Scientist: The target is 4-oxalocrotonate tautomerase: MPSATVVLCGKKPEAARINTLHREMALIIERDLGALKALVSTRVLWDDAGTWSVAGIAIDESTAGTGAFVEILIAADAVDEQQMATAMKSIQATLTDLLGKNALPPYVVFTRVPTECWGFKGKSIKQIKSEMRS

The starting nanobody, numbered sequentially along its chain: QVQLVESGGGLVQAGGSLRLSCAASGSTSGIYLGGWYRQAPGKQRELVATIYDDGRTDYADSVKGRFTISRDNAKNTVYLQMNSLKPEDTAVYYCRHKKKVGVVTFDYWGQGTQVTVSS

Predicted starting complex, target first:
């Protein structure tokens, strides 16, 4: 049940591009990370110009592109290093296509959550998995 | 429960070829990722190749262009074709599959098959 947050800063993209980003994130997480698409949530947030910086220099409307930070929360046993590397490449390509080649390089970060710390329908993933074992 | 059985290992001279097979049995519905790992004596186990259920593949840099992973869904079997083998390919090769059931992921491993490449 992955949860993705995409935070953008700089020149605000059009609504159609934001809708494409929602769709592409769900597809990437399903294909590369083996998630059920129906259980993928994605938040796309927009921060005001000047609220982020890279190399100590604030991102503003005069920069050549948009800054992006992507965090993906995922159960720790759901993915391995190669799957995350594949998803990082896919997300980078998607952001480049949507935001342009001159966009600031995005950060893509996975936060792997212990299965006892992730609840689903009132049980942890750890407990659900234990109940399924044969 | 999923059982994985590897076969096809053995002794081969440098430059030769081998094909490894990984047959899966049991509750195989939900397997979405197959792959091969290897472990040489005194070394950590390393990824060799992966194959997704949609046919996409990934390879370790050390084997690109020499190894090919493939799948026969009718036989529930994943293959690793190993060409142009080198002494440094000598290792125990392990099959690994990932299975997803709802929100839960399971990993299954075979017992391994020895590949020895003589110079």
């Amino acid at each position: 049940m992955p949860s993705a947050t995409v935070v953008l800063c700089g020149k605000k993209p059009e609504a159609a591009r934001i809708n494409t980003l929602h769709r592409e994130m769900a597809l990437i997480i399903e294909r590369d990370l083996g998630a059920l698409k129906a259980l993928v949530s994605t938040r796309v947030l927009w921060d005001d110009a000047g609220t982020w910086s890279v190399a100590g220099i604030a991102i503003d409307e005069s920069t050549a592109g948009t800054g992006a930070f992507v965090e993906i929360l995922i159960a720790a046993d759901a993915v391995d290093e190669q799957q995350m590397a594949t998803a990082m490449k896919s997300i980078q390509a998607t952001l480049t296509d949507l935001l342009g080649k001159n966009a600031l390089p995005p950060y893509v970060v996975f936060t792997r959550v212990p299965t006892e710390c992730w609840g689903f329908k009132g049980k942890s993933i750890k407990q659900i998995k234990s109940e399924m074992r044969s | 429960q999923v059982q994985l059985v590897e076969s096809g290992g053995g002794l081969v001279q440098a430059g030769g070829s081998l094909r490894l097979s990984c047959a899966a049995s049991g509750s195989t519905s939900g397997i979405y990722l197959g792959g091969w790992y290897r472990q040489a004596p005194g070394k950590q186990r390393e990824l060799v190749a992966t194959i997704y259920d949609d046919g996409r593949t990934d390879y370790a840099d050390s084997v690109k262009g020499r190894f090919t992973i493939s799948r026969d869904n009718a036989k529930n079997t994943v293959y690793l074709q190993m060409n142009s083998l080198k002494p440094e390919d000598t290792a125990v090769y392990y099959c690994r599959h990932k299975k997803k059931v709802g929100v839960v992921t399971f990993d299954y491993w075979g017992q391994g098959t020895q590949v020895t490449v003589s110079s």

All structures and binding outcomes here are computed, not measured.

Should I expect the binder changes Gly102→Leu + Thr105→Ile + Phe106→Arg to boost binding?

Colleague: No, expect a large decline, with no reliable pose predicted. In CDR3, Gly102 grazed target Leu36, Thr105 touched Ala78 and Lys129, and Phe106 lay against Lys129, Met132 and Arg133. Arginine might be repelled there, but no change is isolated.

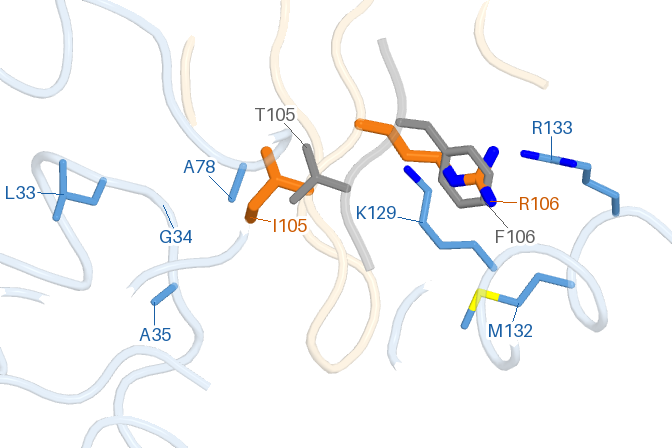
Thr105→Ile + Phe106→Arg near target Ala78, Lys129 and Met132, with old side chains gray, new ones orange and target residues blue. In every panel, a dashed line is a polar contact in that particular model; only those that persist from model to model count as bonds in the text.

Scientist: Might Gly102→Val + Val103→Ile + Thr105→Asp make a weaker binder?

Colleague: Yes, weaker in the prediction. Val102 makes little contact, and Ile103 keeps target Phe120 while trading Ile128 for Met1 and Ile125. Asp105 sits near the target's negative Asp77, a possible cost.

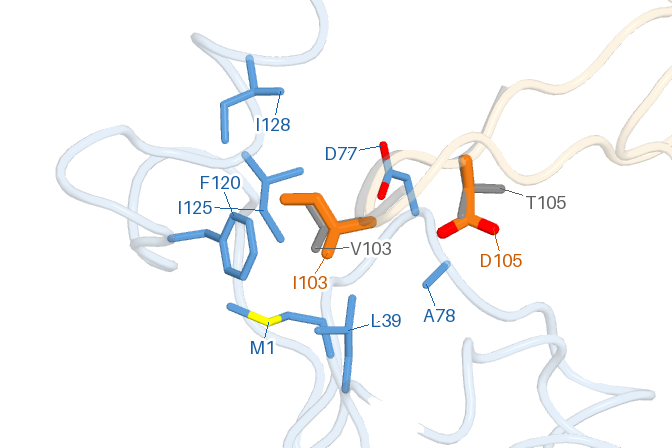
Val103→Ile + Thr105→Asp near target Asp77, Phe120 and Ile125.

Scientist: Does Phe106→Tyr favour binding or disfavour it?

Colleague: The prediction disfavours it. Tyrosine keeps target Lys129 but loses Met132 and Arg133, suggesting that its hydroxyl suits this patch poorly.

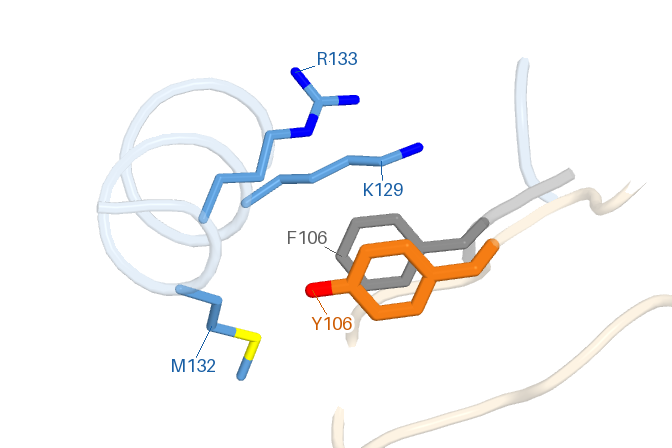
Phe106→Tyr beside target Lys129, Met132 and Arg133.

Scientist: Should I expect Asp54→Tyr, in CDR2, to boost binding?

Colleague: Yes, a boost is predicted, making this the best design so far. Aspartate had no steady contact, whereas tyrosine rests against target Arg31 and hydrogen-bonds to Asp32. Its reach and neutrality probably help. Binder Arg56 leaves those residues for target Thr86, and binder Thr50 gains a hydrogen bond to Gln82.

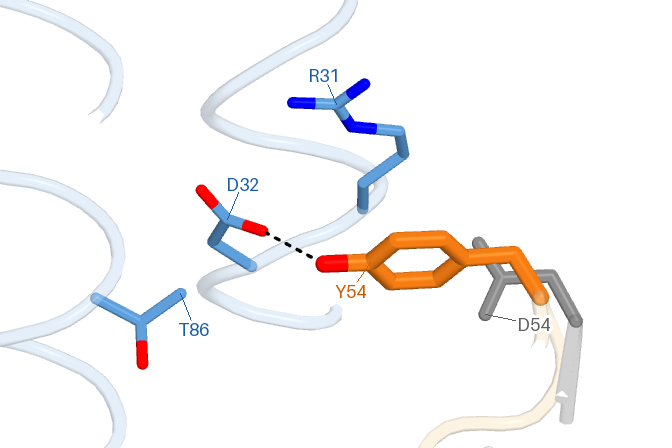
Asp54→Tyr beside target Arg31 and Asp32.

Scientist: With Tyr54 carried forward, does Tyr52→Val weaken the binder?

Colleague: Yes, greatly, in the prediction. This CDR2 ring lay against target Asp32, while valine only brushes Arg31. Binder Tyr32 and Thr50 also lose hydrogen bonds, so the ring may brace the wider interface.

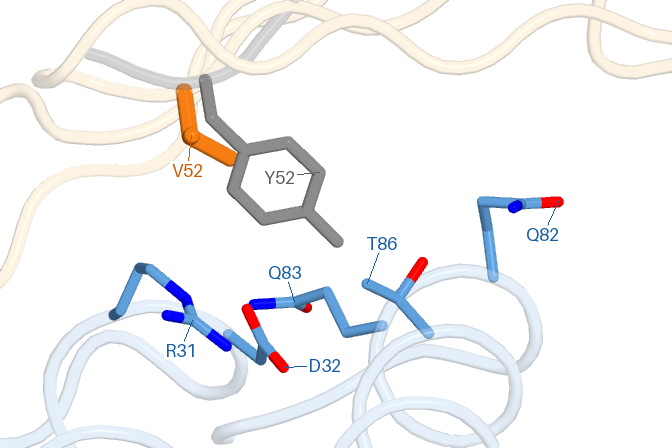
Tyr52→Val near target Arg31 and Asp32.

Scientist: Does Thr105→Ser favour binding or disfavour it?

Colleague: Neither, the prediction suggests, so threonine stays. Serine keeps the packing against target Ala78 and the backbone hydrogen bond to Lys129. The methyl group seems dispensable.

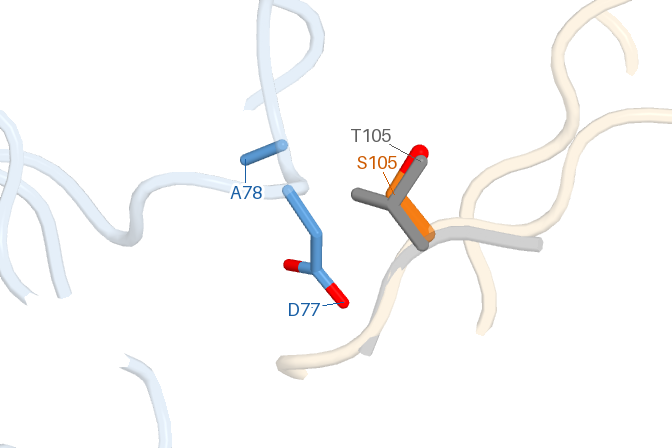
Thr105→Ser beside target Asp77 and Ala78.

Scientist: Should I expect a boost from Leu33→Tyr + Tyr54→Val + Asp58→Trp?

Colleague: No, expect a steep decline, with no dependable pose. Binder Leu33, in CDR1, touched target Gln83, and Asp58, in CDR2, bonded to Gln82. Larger rings may crowd both, while valine cannot reproduce Tyr54's hydrogen bond.

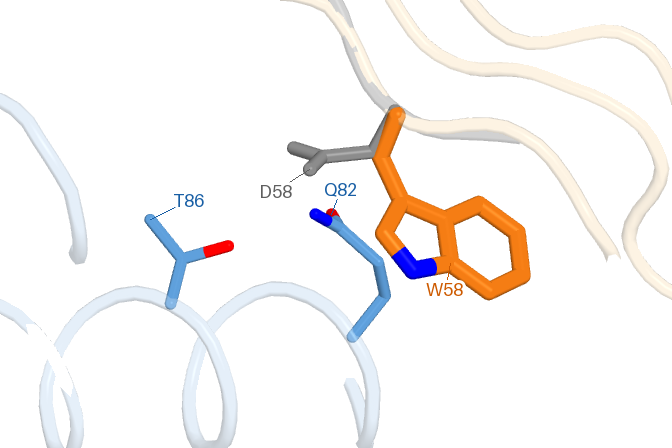
Asp58→Trp, overlaid on the earlier pose, near target Gln82 and Thr86.

Scientist: Could you tell me whether Val104→Pro makes a weaker binder?

Colleague: Yes, it is predicted to be weaker. Proline retains valine's contacts with target Ile128, Lys129 and Met132, but binder Phe106 loses Arg133. A stiffer CDR3 backbone may be responsible.

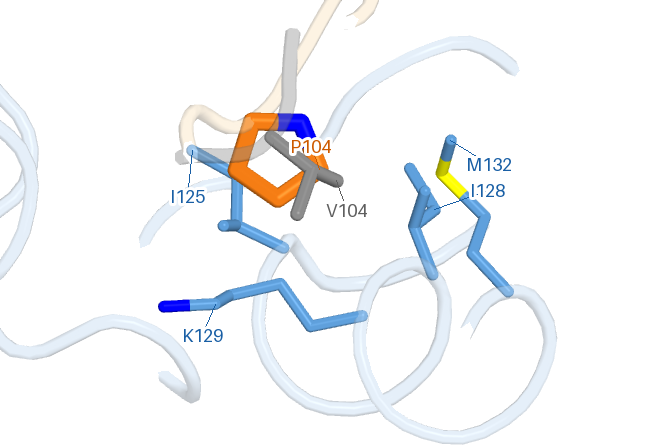
Val104→Pro against target Ile128, Lys129 and Met132.

Scientist: Is binding favoured or disfavoured by Arg56→Tyr + Arg96→Asn + Lys98→Leu?

Colleague: Strongly disfavoured in the prediction, which settles on no pose. Arg56 touched target Thr86, while in CDR3, Arg96 formed a salt bridge with Asp80 and Lys98 touched Gln83. Losing the bridge plausibly contributes.

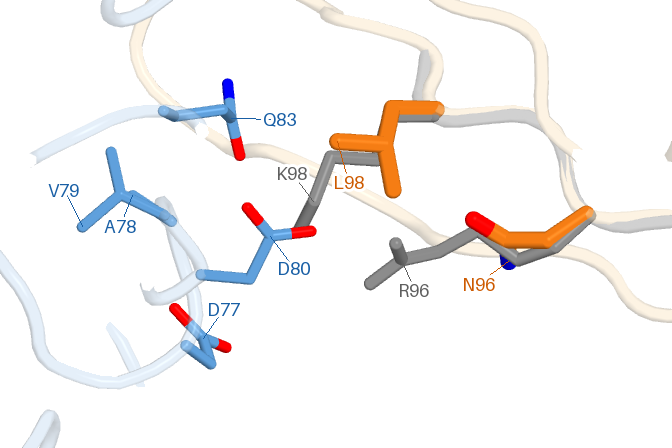
Arg96→Asn + Lys98→Leu, overlaid on the earlier pose, near target Asp80 and Gln83.

Scientist: Should I expect Tyr52→Met + Arg56→Asn + Thr105→Glu to improve binding?

Colleague: No, expect a large drop, and the pose is uncertain. The ring against target Asp32 goes, the residue touching Thr86 shortens, and glutamate could bring negative charge near Asp77. Their effects cannot be separated.

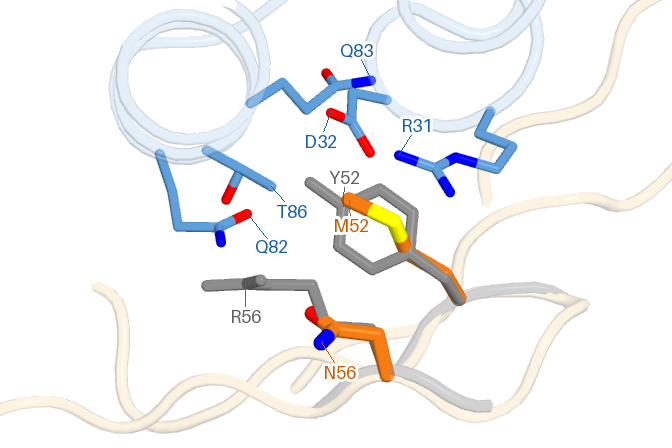
Tyr52→Met + Arg56→Asn, overlaid on the earlier pose, near target Asp32 and Thr86.

Scientist: I wonder whether Thr105→Arg makes the binder weaker.

Colleague: Yes, weaker, as modelled. Arginine keeps threonine's contacts and adds hydrogen bonds to the backbone of target Leu33 and Gly34, though binder Asp58 stops packing against Gln82. The contacts don't clearly explain the decline.

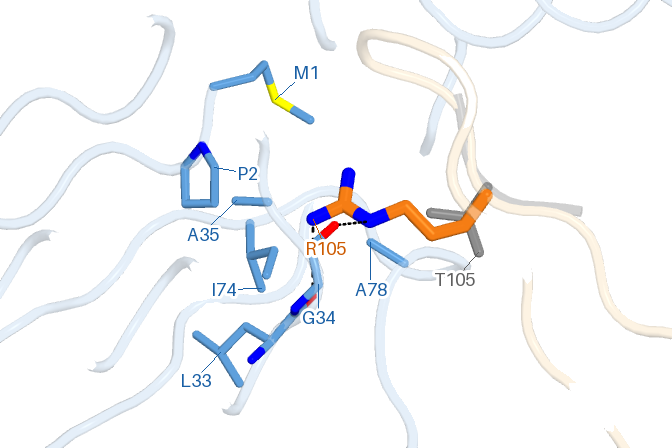
Thr105→Arg near target Leu33, Gly34 and Ala78.

Scientist: Does Tyr32→Ser + Tyr54→Ser + Asp58→Tyr favour binding or disfavour it?

Colleague: The prediction disfavours it. Tyr32, in CDR1, covered target Leu33 and Gly34 and bonded to Gln83, while Tyr54 held Arg31 and Asp32. Neither serine makes steady contact, probably being too short. Tyr58 touches target Gln82 without aspartate's hydrogen bond, and the pose shifts.

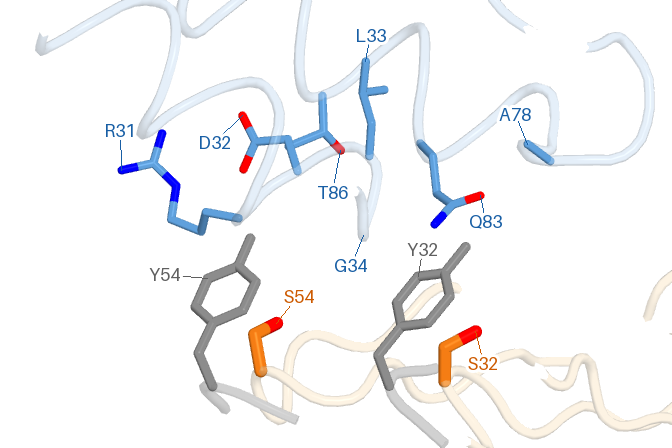
Tyr32→Ser + Tyr54→Ser near target Arg31, Asp32, Gly34 and Gln83.

Scientist: Should I expect Thr50→Lys, in CDR2, to boost binding?

Colleague: No, expect a large decline. Lysine keeps the hydrogen bond to target Gln82 and adds a salt bridge to Asp80. However, binder Tyr32 and Leu33 lose Gln83, and framework Leu47 loses Gln82. The long side chain may displace its neighbours.

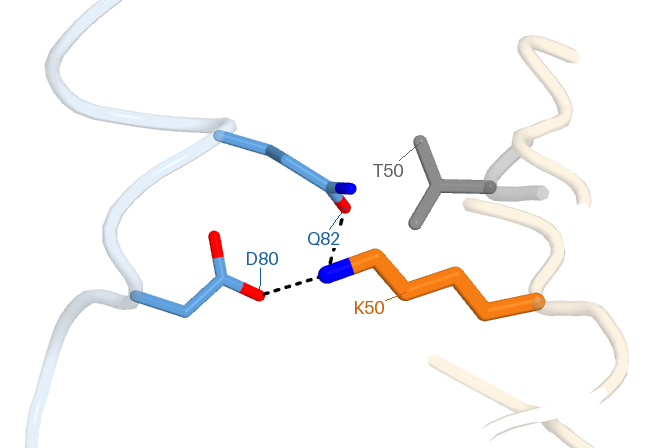
Thr50→Lys beside target Asp80 and Gln82.

Scientist: Would Arg96→Leu leave us with a weaker binder?

Colleague: Yes, weaker by prediction. Leucine scarcely reaches target Asp80 and has no charge to form arginine's salt bridge. New contacts elsewhere apparently don't compensate.

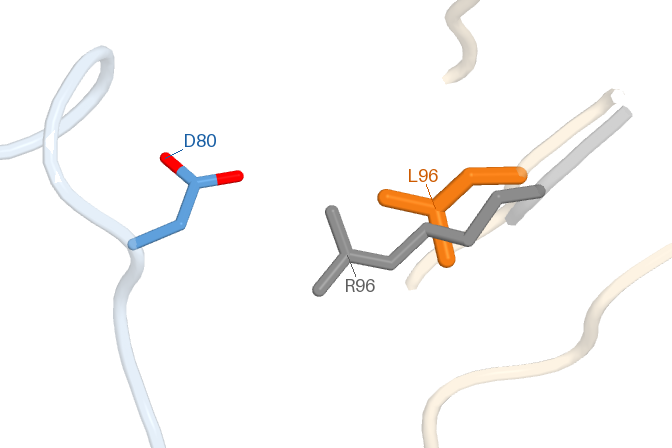
Arg96→Leu beside target Asp80.

Scientist: Does Val101→Pro, in CDR3, favour binding or disfavour it?

Colleague: It is predicted to disfavour it. Valine rested against target Met132, which proline only grazes, so some hydrophobic contact is probably lost. Binder Thr50 also loses its bond to Gln82.

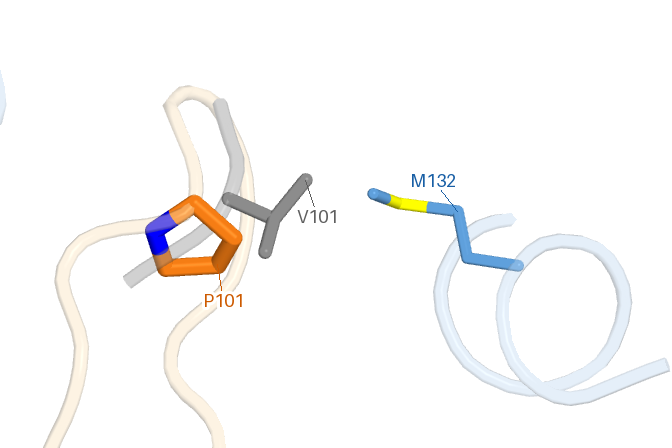
Val101→Pro beside target Met132.

Scientist: Should I expect Asp58→Asn + Lys98→Arg + Lys100→Arg to boost binding?

Colleague: Yes, a boost is predicted, and this becomes the best design so far. Asn58 still touches target Gln82, with its hydrogen bond now going to Thr86. Arg98 replaces packing on Gln83 with hydrogen bonds to it and to Ala78's backbone. In CDR3, Arg100 bonds to the backbone of target Gly34 instead of Ala35. Binder Tyr52 also gains contacts. Arginine's multiple hydrogen-bond donors may help, but no single change can take the credit.

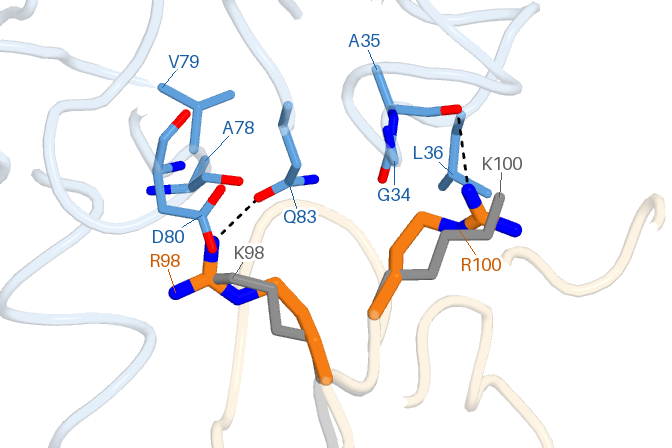
Lys98→Arg + Lys100→Arg near target Gly34, Ala78 and Gln83.

Scientist: Keeping those changes, does Arg96→Glu make a weaker binder?

Colleague: Yes, far weaker in the prediction, with no trustworthy pose. The salt bridge to target Asp80 presumably gives way to repulsion, consistent with neutral leucine's milder decline.

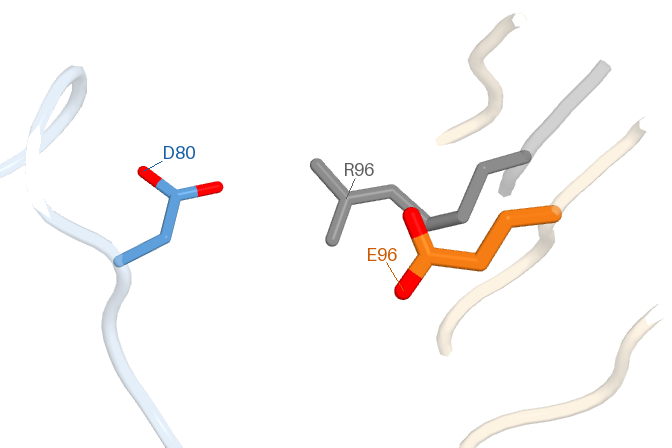
Arg96→Glu beside target Asp80.

Scientist: Does Tyr32→Ile favour binding or disfavour it?

Colleague: The prediction strongly disfavours it. Isoleucine keeps target Gly34 but loses Leu33 and the hydrogen bond to Gln83. Both tyrosine's ring and its hydroxyl seem useful.

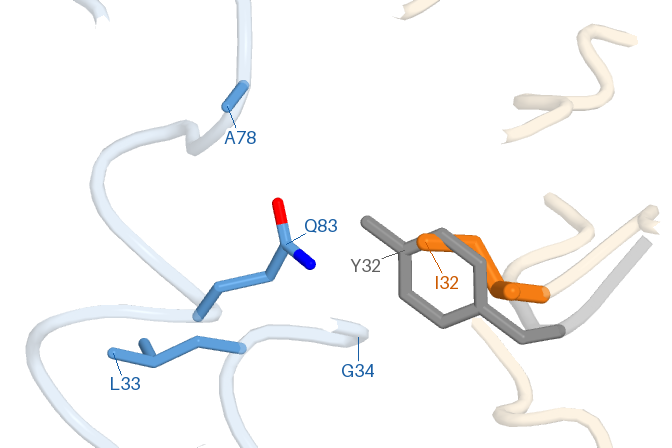
Tyr32→Ile near target Leu33, Gly34 and Gln83.

Scientist: Which design is best overall?

Colleague: The one carrying Asp54→Tyr + Asp58→Asn + Lys98→Arg + Lys100→Arg. It is predicted to bind far better than the start, with moderate confidence in its interface.

Its sequence is: QVQLVESGGGLVQAGGSLRLSCAASGSTSGIYLGGWYRQAPGKQRELVATIYDYGRTNYADSVKGRFTISRDNAKNTVYLQMNSLKPEDTAVYYCRHRKRVGVVTFDYWGQGTQVTVSS

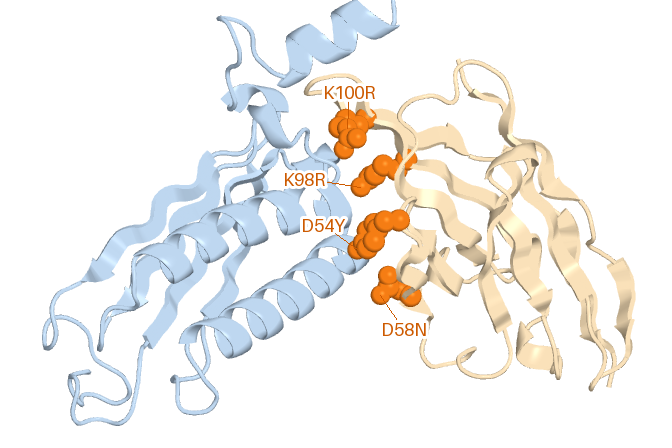
The whole final complex, with the target pale blue, the binder pale orange and the changed side chains as orange spheres.

Scientist: What does this target want from a binder?

Colleague: The predictions favour tyrosines at binder positions 32, 52 and 54, packing and hydrogen-bonding around target Arg31 to Gly34, Gln82 and Gln83. They favour a positive Arg96 opposite target Asp80 and, as a group, Asn58, Arg98 and Arg100 as hydrogen-bond partners. Binder Val101, Val103, Val104 and Phe106 supply hydrophobic cover for the patch around target Phe120, Ile128 and Met132. Small polar side chains suit binder positions 50 and 105.

They argue against shrinking those tyrosines, removing or reversing the charge at 96, proline at 101 or 104, and a hydroxyl on the ring at 106. Long, positive side chains at 50 or 105 are also predicted to weaken binding, even though they add contacts.